# Nanobody mutations against an archaeal DUF2958 domain-containing protein

Target, a DUF2958 domain-containing protein from Archaea: MKIPKLYETEETSLEDKMIYQKWELPHVGFYWLIAEYDPNNRLAFGYANLNDDEMAEWGYINIDELEENDAVPVDDWKPVKFGEIER

Starting nanobody (the binder, numbered sequentially along its chain): EVQLVESGGGLVQPGGSLRLSCTASGMDFSDYHMGWYRQAPGNQRELAATISRDGSTTYADSVKGRFTISRDKNTVYLQMNSLKPEDTAVYYCHLANLDMSIPLRFYWGQGTQVTVSS

Predicted starting complex, target first:
């Protein structure tokens, strides 16, 4: 998997960042769109939506926190630009 | 250590009101996104309301106009008016840090029962 490391897409606008993974809590309506990832500390940079499109934000996401809360990655996710994802 | 304590649940007649409270302790939560979720018997947990650190709010369609979420420091409230039997559920508070400068963290309360029955 060729996910950029943290800060590697810093010069790319949010709309143009590629999203390589989606995580979700489908019963609760939470999801996360991952643009950058550091496998050494399992820290990602991405978009978090916690049932509120207006208050959704980009930020740092600890993958261990997602797993501890039973979030799961979406199978067969194809990389796509953030701006092209319906939200 | 972080603790969330919900209160304010109970039994109420249709048309009645309840006010839920959730107080978080263990650190400063003023910058957290806060919300209330509910789970009726046999159903999945679902959104009721959210409030951001700047006071912006979101409501599920089923509760709009009847429920009001608010916050004060480490406490989030849910004012529930015009209650219906369909509102019967365990209500959970939820806190999440969405600050871009620190990693995401989120916490769930243990839940408080709300029962609306004639």
């Amino acid at each position: 998997m060729k996910i950029p490391k943290l800060y590697e897409t810093e010069e790319t606008s949010l709309e143009d960042k590629m999203i390589y993974q989606k995580w979700e809590l489908p019963h609760v309506g939470f999801y996360w769109l991952i643009a950058e990832y550091d496998p050494n500390n399992r820290l990602a940079f991405g978009y978090a939506n916690l049932n509120d499109d207006e208050m959704a934000e980009w930020g740092y996401i600890n993958i261990d926190e997602l797993e501890e809360n039973d979030a799961v990655p979406v199978d067969d996710w194809k990389p796509v630009k953030f701006g092209e994802i319906e939200r | 250590e972080v603790q969330l304590v919900e209160s304010g649940g109970g039994l109420v007649q249709p048309g009645g009101s309840l006010r839920l409270s959730c107080t978080a302790s263990g650190m400063d939560f003023s910058d957290y996104h806060m919300g209330w979720y509910r789970q009726a018997p046999g159903n999945q947990r679902e959104l009721a309301a959210t409030i951001s650190r700047d006071g912006s709010t979101t409501y599920a369609d089923s509760v709009k106009g009847r429920f009001t979420i608010s916050r004060d420091k480490n406490t989030v409230y849910l004012q529930m008016n015009s209650l219906k039997p369909e509102d019967t559920a365990v209500y959970y508070c939820h806190l999440a840090n969405l600050d871009m400068s620190i990693p995401l963290r989120f916490y769930w309360g243990q839940g408080t029962q709300v029962t609306v029955s004639s």

All structures and binding effects described here are computed predictions, not experimental measurements.

## Round 1: Ser56Ile + Pro103Trp + Phe106His

Ser56Ile + Pro103Trp + Phe106His is predicted to impair binding, and the starting design remains the current lead. In the lead's CDR3, Pro103 rests against target Leu43 and Phe106 against target Trp32, Leu66 and Asn69; Ser56 in CDR2 has no consistent partner. The variant cannot be placed reliably on the target. A more polar histidine may suit the largely hydrophobic Phe106 site poorly, although replacing proline could also reshape the loop.

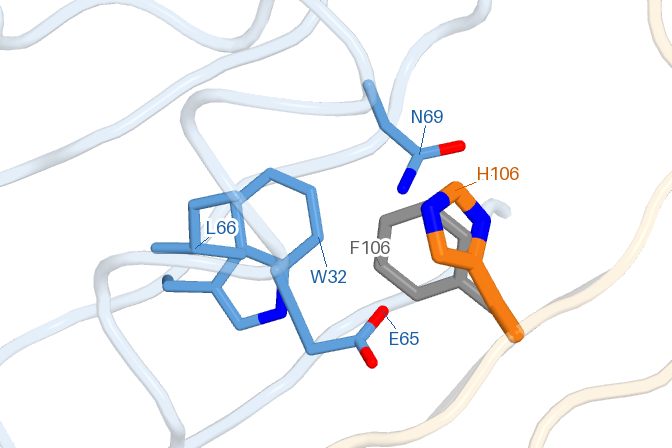
Phe106His, overlaid on the lead's pose, near target Trp32, Glu65, Leu66 and Asn69, with the old side chain gray, the new one orange and target residues blue. Dashes in these pictures mark polar contacts in a single prediction; the text follows the consensus of the predictions, so the two can differ.

## Round 2: Ile51Phe + Ile102Lys + Leu104Lys

With Ile51Phe + Ile102Lys + Leu104Lys, the nanobody is expected to be a weaker binder. In the lead, Leu104 lies against target Trp32 and forms a backbone-to-backbone hydrogen bond with target Tyr60, which Ile102 only grazes. Ile51 has no stable contact. The variant's pose is uncertain, perhaps because a charge at 104 is costly to bury.

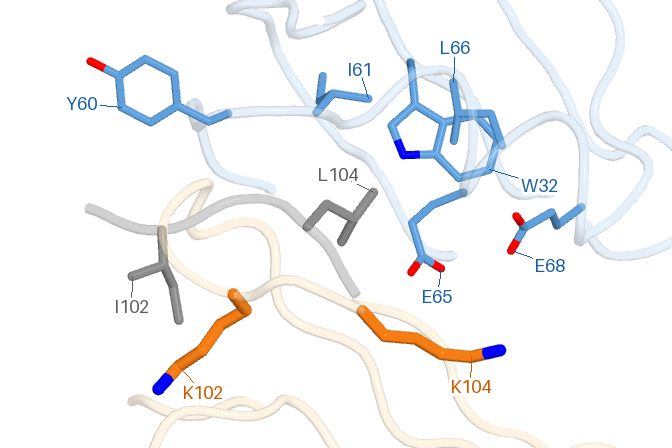
Leu104Lys and Ile102Lys, overlaid on the lead's pose, near target Trp32, Tyr60 and Ile61.

## Round 3: Ser52Thr + Ala96Arg + Phe106Arg

Ser52Thr + Ala96Arg + Phe106Arg is less likely to bind, by the model. The lead's Ser52 contacts target Met55, and Ala96 brushes target Leu50. No dependable complex emerges for the variant. Both arginines bring long, charged chains toward hydrophobic surfaces, a plausible mismatch.

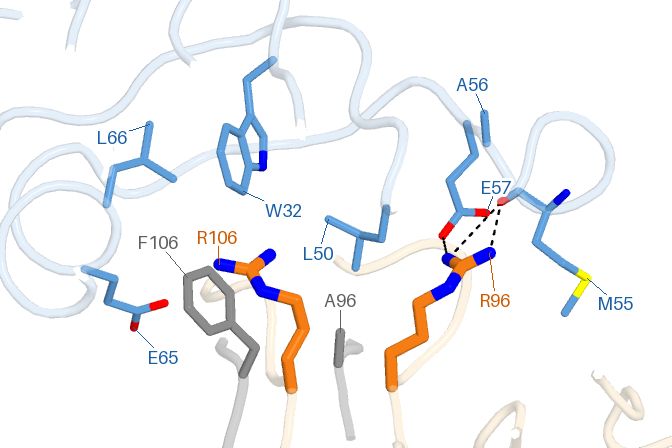
Phe106Arg and Ala96Arg near target Trp32, Leu50, Met55 and Leu66.

## Round 4: Arg53Ser + Ser101Asp

Arg53Ser + Ser101Asp is predicted to diminish binding. Neither Arg53 in CDR2 nor Ser101 in CDR3 holds a lasting target contact, yet the variant has no well-defined binding mode. The contacts do not explain this result.

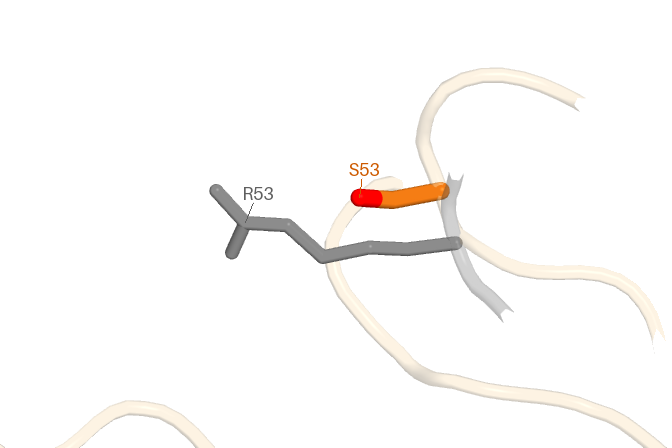
Arg53Ser, with no target residue close enough to be drawn.

## Round 5: Phe29Ile + His33Asn + Ser52Arg

Predicted binding is about the same after Phe29Ile + His33Asn + Ser52Arg, so the lead is kept. Arg52 retains the contact with target Met55 and adds salt bridges to Asp52 and Glu54 in the same acidic loop. In CDR1, Asn33 gives up the histidine's contact with target Asp52 and merely skims Met55, while position 29 stays disengaged. Elsewhere, binder Arg45 reaches target Val28, but binder Leu47 and Met100 lose target Asn51 and Gly59, respectively. These losses may offset the new charge pairs.

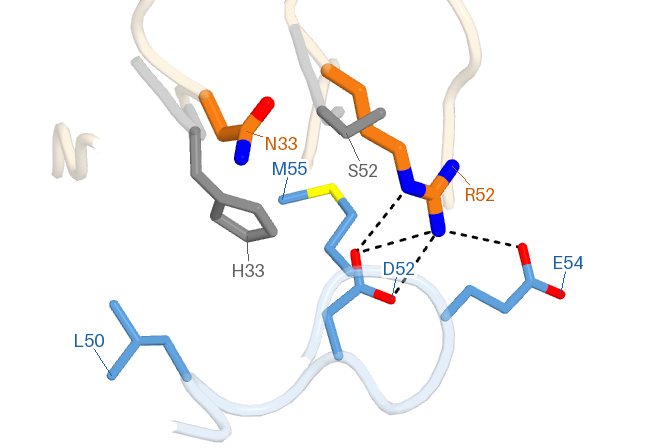
Ser52Arg and His33Asn near target Leu50, Asp52, Glu54 and Met55.

## Round 6: Ile51Leu + Ser101Gly

Ile51Leu + Ser101Gly leaves expected binding essentially unchanged and is not carried forward. Neither position engages the target consistently, before or after. Binder Ser52 gains a hydrogen bond to target Asp52, while binder Met100 loses touch with target Gly59.

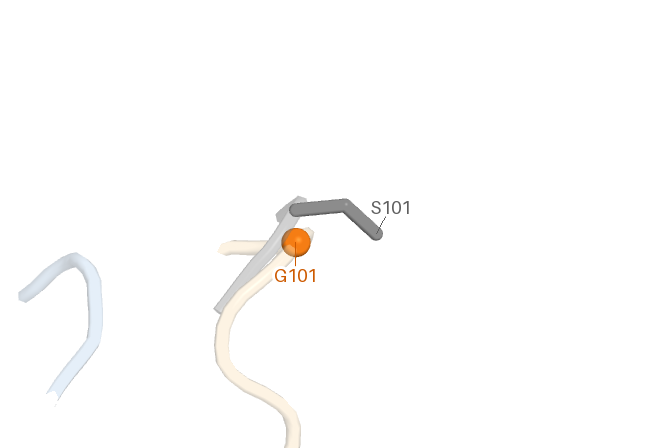
Ser101Gly, with no target residue within drawing range.

## Round 7: Arg53Ser + Asp99Arg + Leu104Glu

The model makes Arg53Ser + Asp99Arg + Leu104Glu less likely to bind and finds no convincing pose. In the lead, Arg53 has no firm partner and Asp99 only just reaches target Glu57. Glu104 would put a charge beside target Trp32, like the lysine of round 2, suggesting that neither sign suits this site. Neither substitution is tested alone, however.

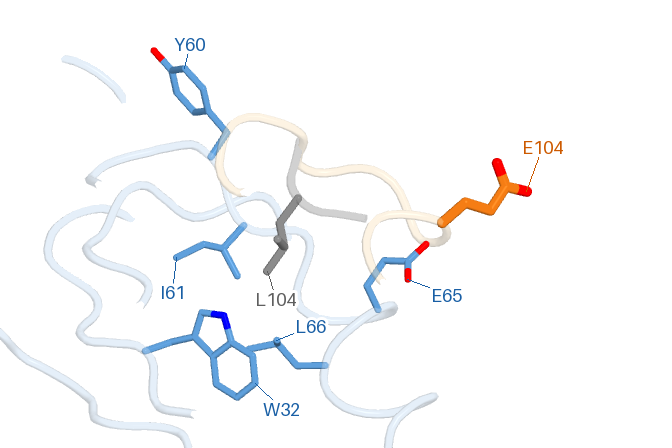
Leu104Glu, overlaid on the lead's pose, near target Trp32, Tyr60, Ile61 and Glu65.

## Round 8: Ile51Val + Leu98Lys + Ile102Val

A weaker binder is expected from Ile51Val + Leu98Lys + Ile102Val, whose placement on the target is unresolved. The valines trim residues with little or no interface role. Lys98 is the likelier liability, since it replaces a CDR3 leucine that makes a hydrophobic contact with target Leu50.

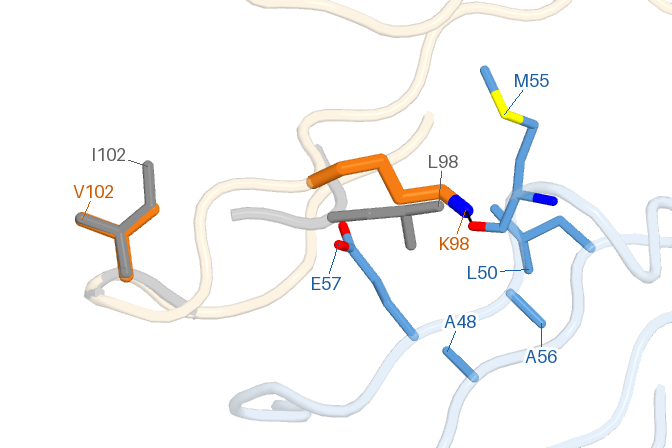
Leu98Lys and Ile102Val near target Ala48, Leu50, Met55 and Glu57.

## Round 9: Thr58Lys + Met100Gly

Thr58Lys + Met100Gly has little effect on predicted binding, and the lead stands. In CDR2, Lys58 turns a marginal contact with target Asn51 into close packing and a hydrogen bond to its backbone. Met100 covers target Phe45, Trp58 and Gly59, whereas Gly100 only skims the target strand from Glu57 to Tyr60. Either the changes compensate or the methionine contributes little.

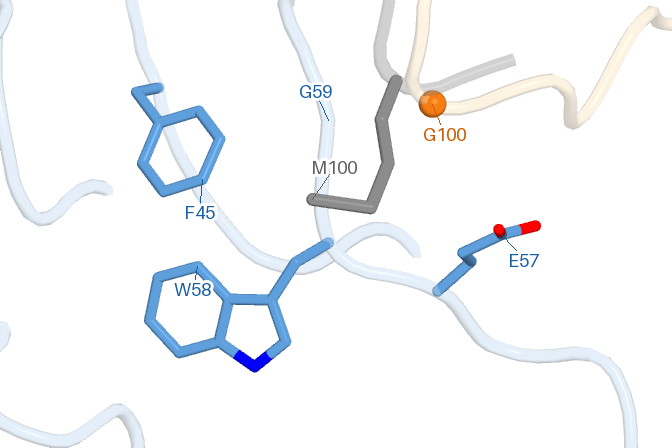
Met100Gly near target Phe45, Glu57, Trp58 and Gly59.

## Round 10: Ser101Trp + Arg105His + Phe106Ser

Ser101Trp + Arg105His + Phe106Ser is predicted to impair binding, with no reliable complex modelled. Ser106 removes the ring that meets target Trp32 and Leu66, probably leaving that surface poorly covered. His105 also weakens the positive charge near target Glu65, which Arg105 touches lightly, and Trp101 adds bulk at a previously unengaged position.

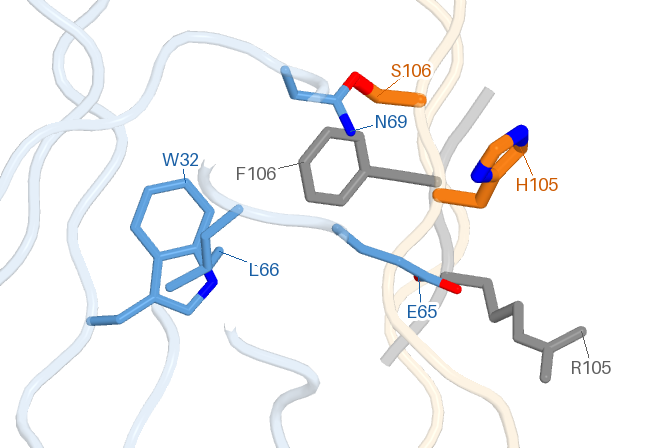
Phe106Ser and Arg105His near target Trp32, Glu65, Leu66 and Asn69.

## Round 11: Thr50Ser + Asp99Glu + Phe106Tyr

Although chemically conservative, Thr50Ser + Asp99Glu + Phe106Tyr is expected to give a weaker binder. The pose again becomes uncertain. The lead's Thr50 has no regular partner and Asp99 is peripheral, leaving Phe106 as the only substantial contact altered. Its site may not accommodate even an added hydroxyl, though the companion mutations prevent a firm conclusion.

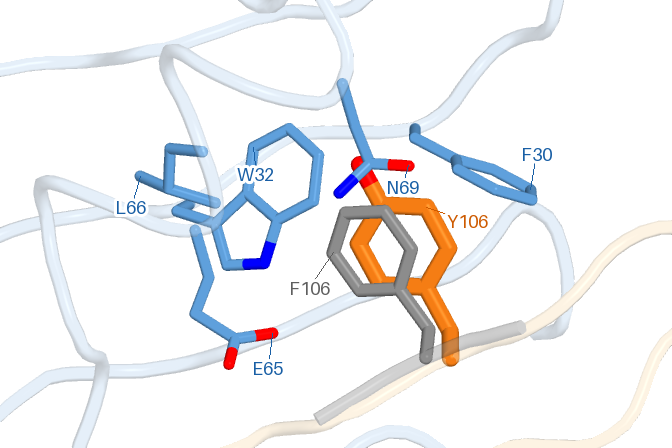
Phe106Tyr near target Phe30, Trp32, Glu65, Leu66 and Asn69.

## Round 12: Thr57Gln + Leu98Ile

By the model, Thr57Gln + Leu98Ile is about as likely to bind as the current lead, which is retained. Ile98 preserves the contact with target Leu50, and binder His33 now reaches that residue too. Position 57 remains uninvolved. A similarly sized aliphatic side chain appears sufficient at 98.

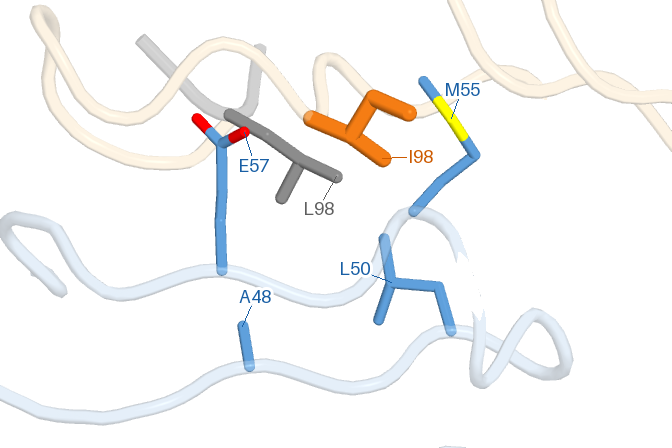
Leu98Ile near target Ala48, Leu50, Met55 and Glu57.

## Round 13: His33Leu + Met100Arg + Leu104Gln

His33Leu + Met100Arg + Leu104Gln is predicted to boost binding greatly and becomes the current lead. Where His33 meets only target Asp52, Leu33 also nestles against Leu50 and Met55, matching the loop's hydrophobic side chains. Arg100 exchanges the methionine's contacts for packing and a salt bridge with target Glu57.

Gln104 keeps the backbone bond to target Tyr60 and hydrogen-bonds to target Trp32, which leucine could only lie against. A neutral amide may supply useful polarity here without the cost of burying a charge. Binder Thr50 also gains contact with target Asn51. Each mutation looks complementary, but their contributions cannot be separated.

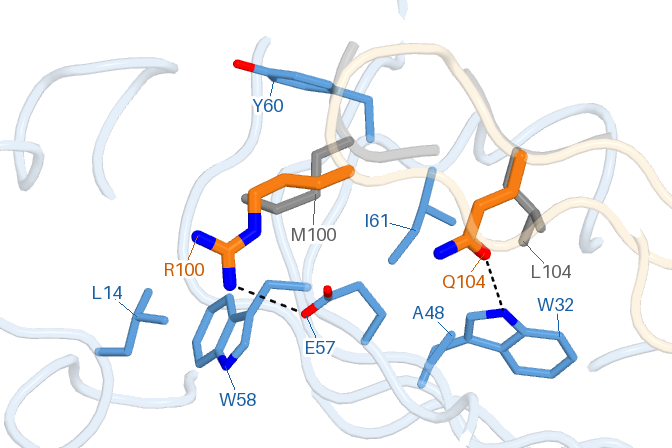
Leu104Gln and Met100Arg near target Trp32, Glu57, Trp58 and Tyr60.

## Round 14: Asp99Lys + Ser101Asp

Adding Asp99Lys + Ser101Asp is predicted to improve binding, and the variant takes over as lead. Asp99 has no persistent contact in the preceding design, while Lys99 brushes target Glu57, Trp58 and Gly59. Asp101 loses the serine's faint contact with target Tyr60. Binder Gln104 switches its hydrogen bond from target Trp32 to the backbone of target Glu57, and framework Trp108 regains contact with target Val28.

A subtle adjustment of CDR3 may be responsible. Context probably matters, since Ser101Asp and a positive residue at 99 each appear in earlier variants with weaker predicted binding.

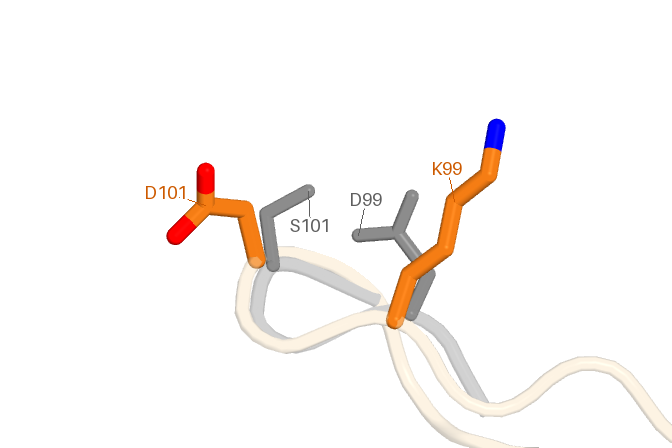
Asp99Lys and Ser101Asp, with no target residue near enough to be shown.

## Round 15: Tyr32Leu + Leu98Ala + Ile102Tyr

Tyr32Leu + Leu98Ala + Ile102Tyr is far less likely to bind, by the model, and lacks a credible pose. The lead's Leu98 now contacts both Leu50 and Met55 of the target, whereas Tyr32 and Ile102 only graze target Met55 and Tyr60, respectively. Alanine is probably too short to fill this site, consistent with the tolerance of isoleucine at 98.

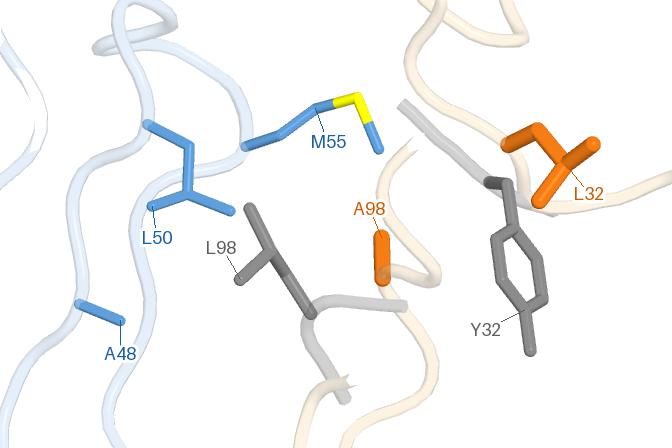
Leu98Ala and Tyr32Leu near target Ala48, Leu50 and Met55.

## Round 16: Thr58Tyr + Arg100Asn + Gln104Ile

A much weaker binder is expected with Thr58Tyr + Arg100Asn + Gln104Ile, for which no trustworthy complex is obtained. Asn100 cannot reproduce the salt bridge to target Glu57, and the Ile104 side chain cannot hydrogen-bond to that residue's backbone. Losing both polar anchors plausibly loosens CDR3, although Tyr58 also adds bulk where threonine scarcely meets target Asn51.

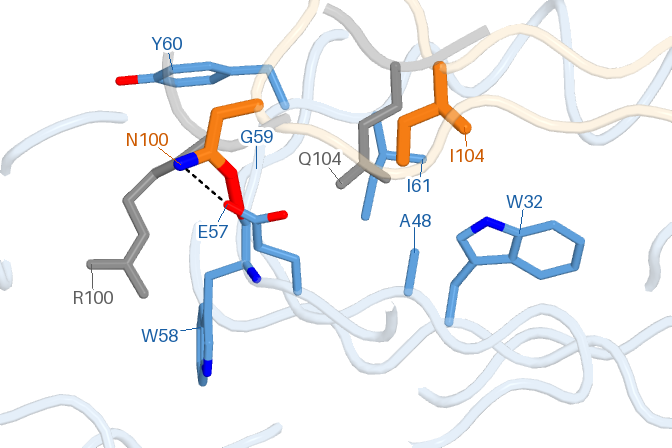
Gln104Ile and Arg100Asn near target Trp32, Glu57, Trp58 and Tyr60.

## Round 17: Arg53Leu + Pro103Ala + Gln104Lys

Arg53Leu + Pro103Ala + Gln104Lys is predicted to diminish binding sharply, leaving the pose undefined. In the lead, Arg53 leans on target Met55, Pro103 lightly touches target Tyr60, and Gln104 bonds to the backbones of target Glu57 and Tyr60. A charge at 104 again accompanies a predicted loss, though removing proline may also make CDR3 more flexible.

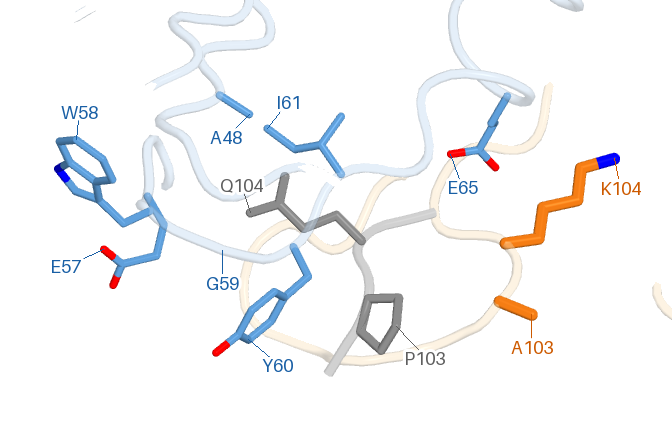
Gln104Lys and Pro103Ala, overlaid on the lead's pose, near target Glu57, Gly59 and Tyr60.

## Round 18: Arg53Ser + Asp54Gly + His94Ser

Arg53Ser + Asp54Gly + His94Ser is expected to make a stronger binder and becomes the current lead. Ser53 maintains the contact with target Met55, and position 54 has no steady partner in either design. Ser94, at the base of CDR3, gives up the histidine's contact with target Phe30, while binder Phe106 gains target Phe30 and Leu25. The smaller residue may let that ring settle into the hydrophobic patch. Arg53Ser also occurs in the rejected variants of rounds 4 and 7, so it is not evidently helpful by itself.

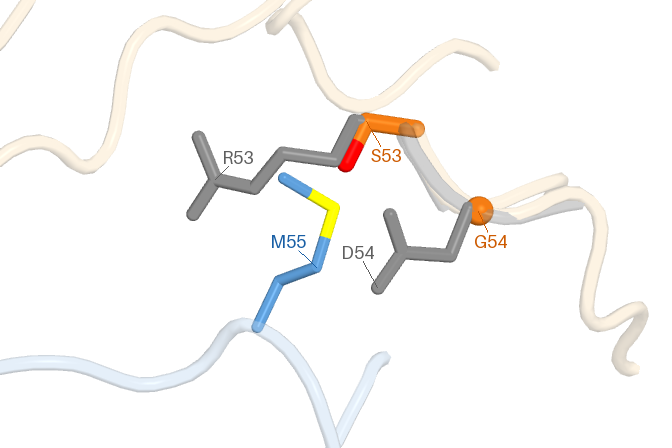
Arg53Ser and Asp54Gly near target Met55.

## The resulting design

The best design overall carries His33Leu + Arg53Ser + Asp54Gly + His94Ser + Asp99Lys + Met100Arg + Ser101Asp + Leu104Gln, from rounds 13, 14 and 18. It is predicted to bind far better than the starting nanobody, with a confidently modelled interface.

Final sequence: EVQLVESGGGLVQPGGSLRLSCTASGMDFSDYLMGWYRQAPGNQRELAATISSGGSTTYADSVKGRFTISRDKNTVYLQMNSLKPEDTAVYYCSLANLKRDIPQRFYWGQGTQVTVSS

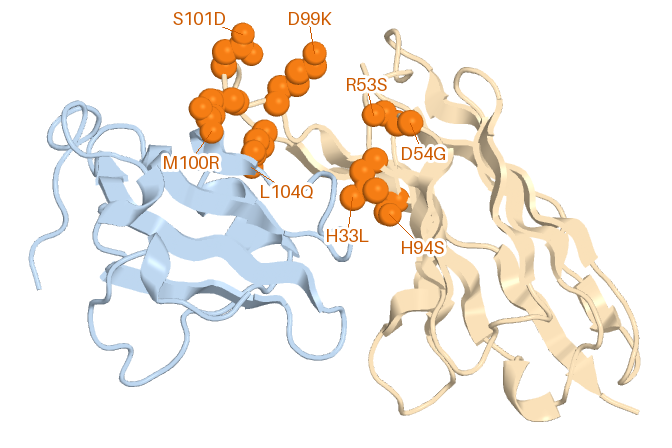
The whole final complex, with the target pale blue, the binder pale orange and side chains that differ from the start as orange spheres.

## What the predictions favor against this target

The predictions favor aromatic cover for the target's hydrophobic patch. Binder Phe106 contacts target Leu25, Phe30 and Trp32, while framework Tyr37 and Trp108 cover target Val28 and Phe30. On the neighboring target helix, Glu65 forms a salt bridge with binder Arg105, and Asn69 a hydrogen bond with Trp108.

The target loop from Leu50 to Met55 suits leucine-sized aliphatic side chains at binder positions 33 and 98. Its polar residues take hydrogen bonds, Glu54 from binder Ser52 and Ser56, and Asn51 from binder Tyr37. Along the adjoining target strand, the favored arrangement is binder Arg100 paired with Glu57, and neutral Gln104 bonded to the backbones of Glu57 and Tyr60.

The changes to avoid are replacing Phe106, charging position 104, putting a charged or very small residue at 98, and removing the polar anchors at 100 and 104 together. Extra salt bridges do not guarantee a predicted gain. Because every round combines mutations, these preferences remain inferences about individual positions.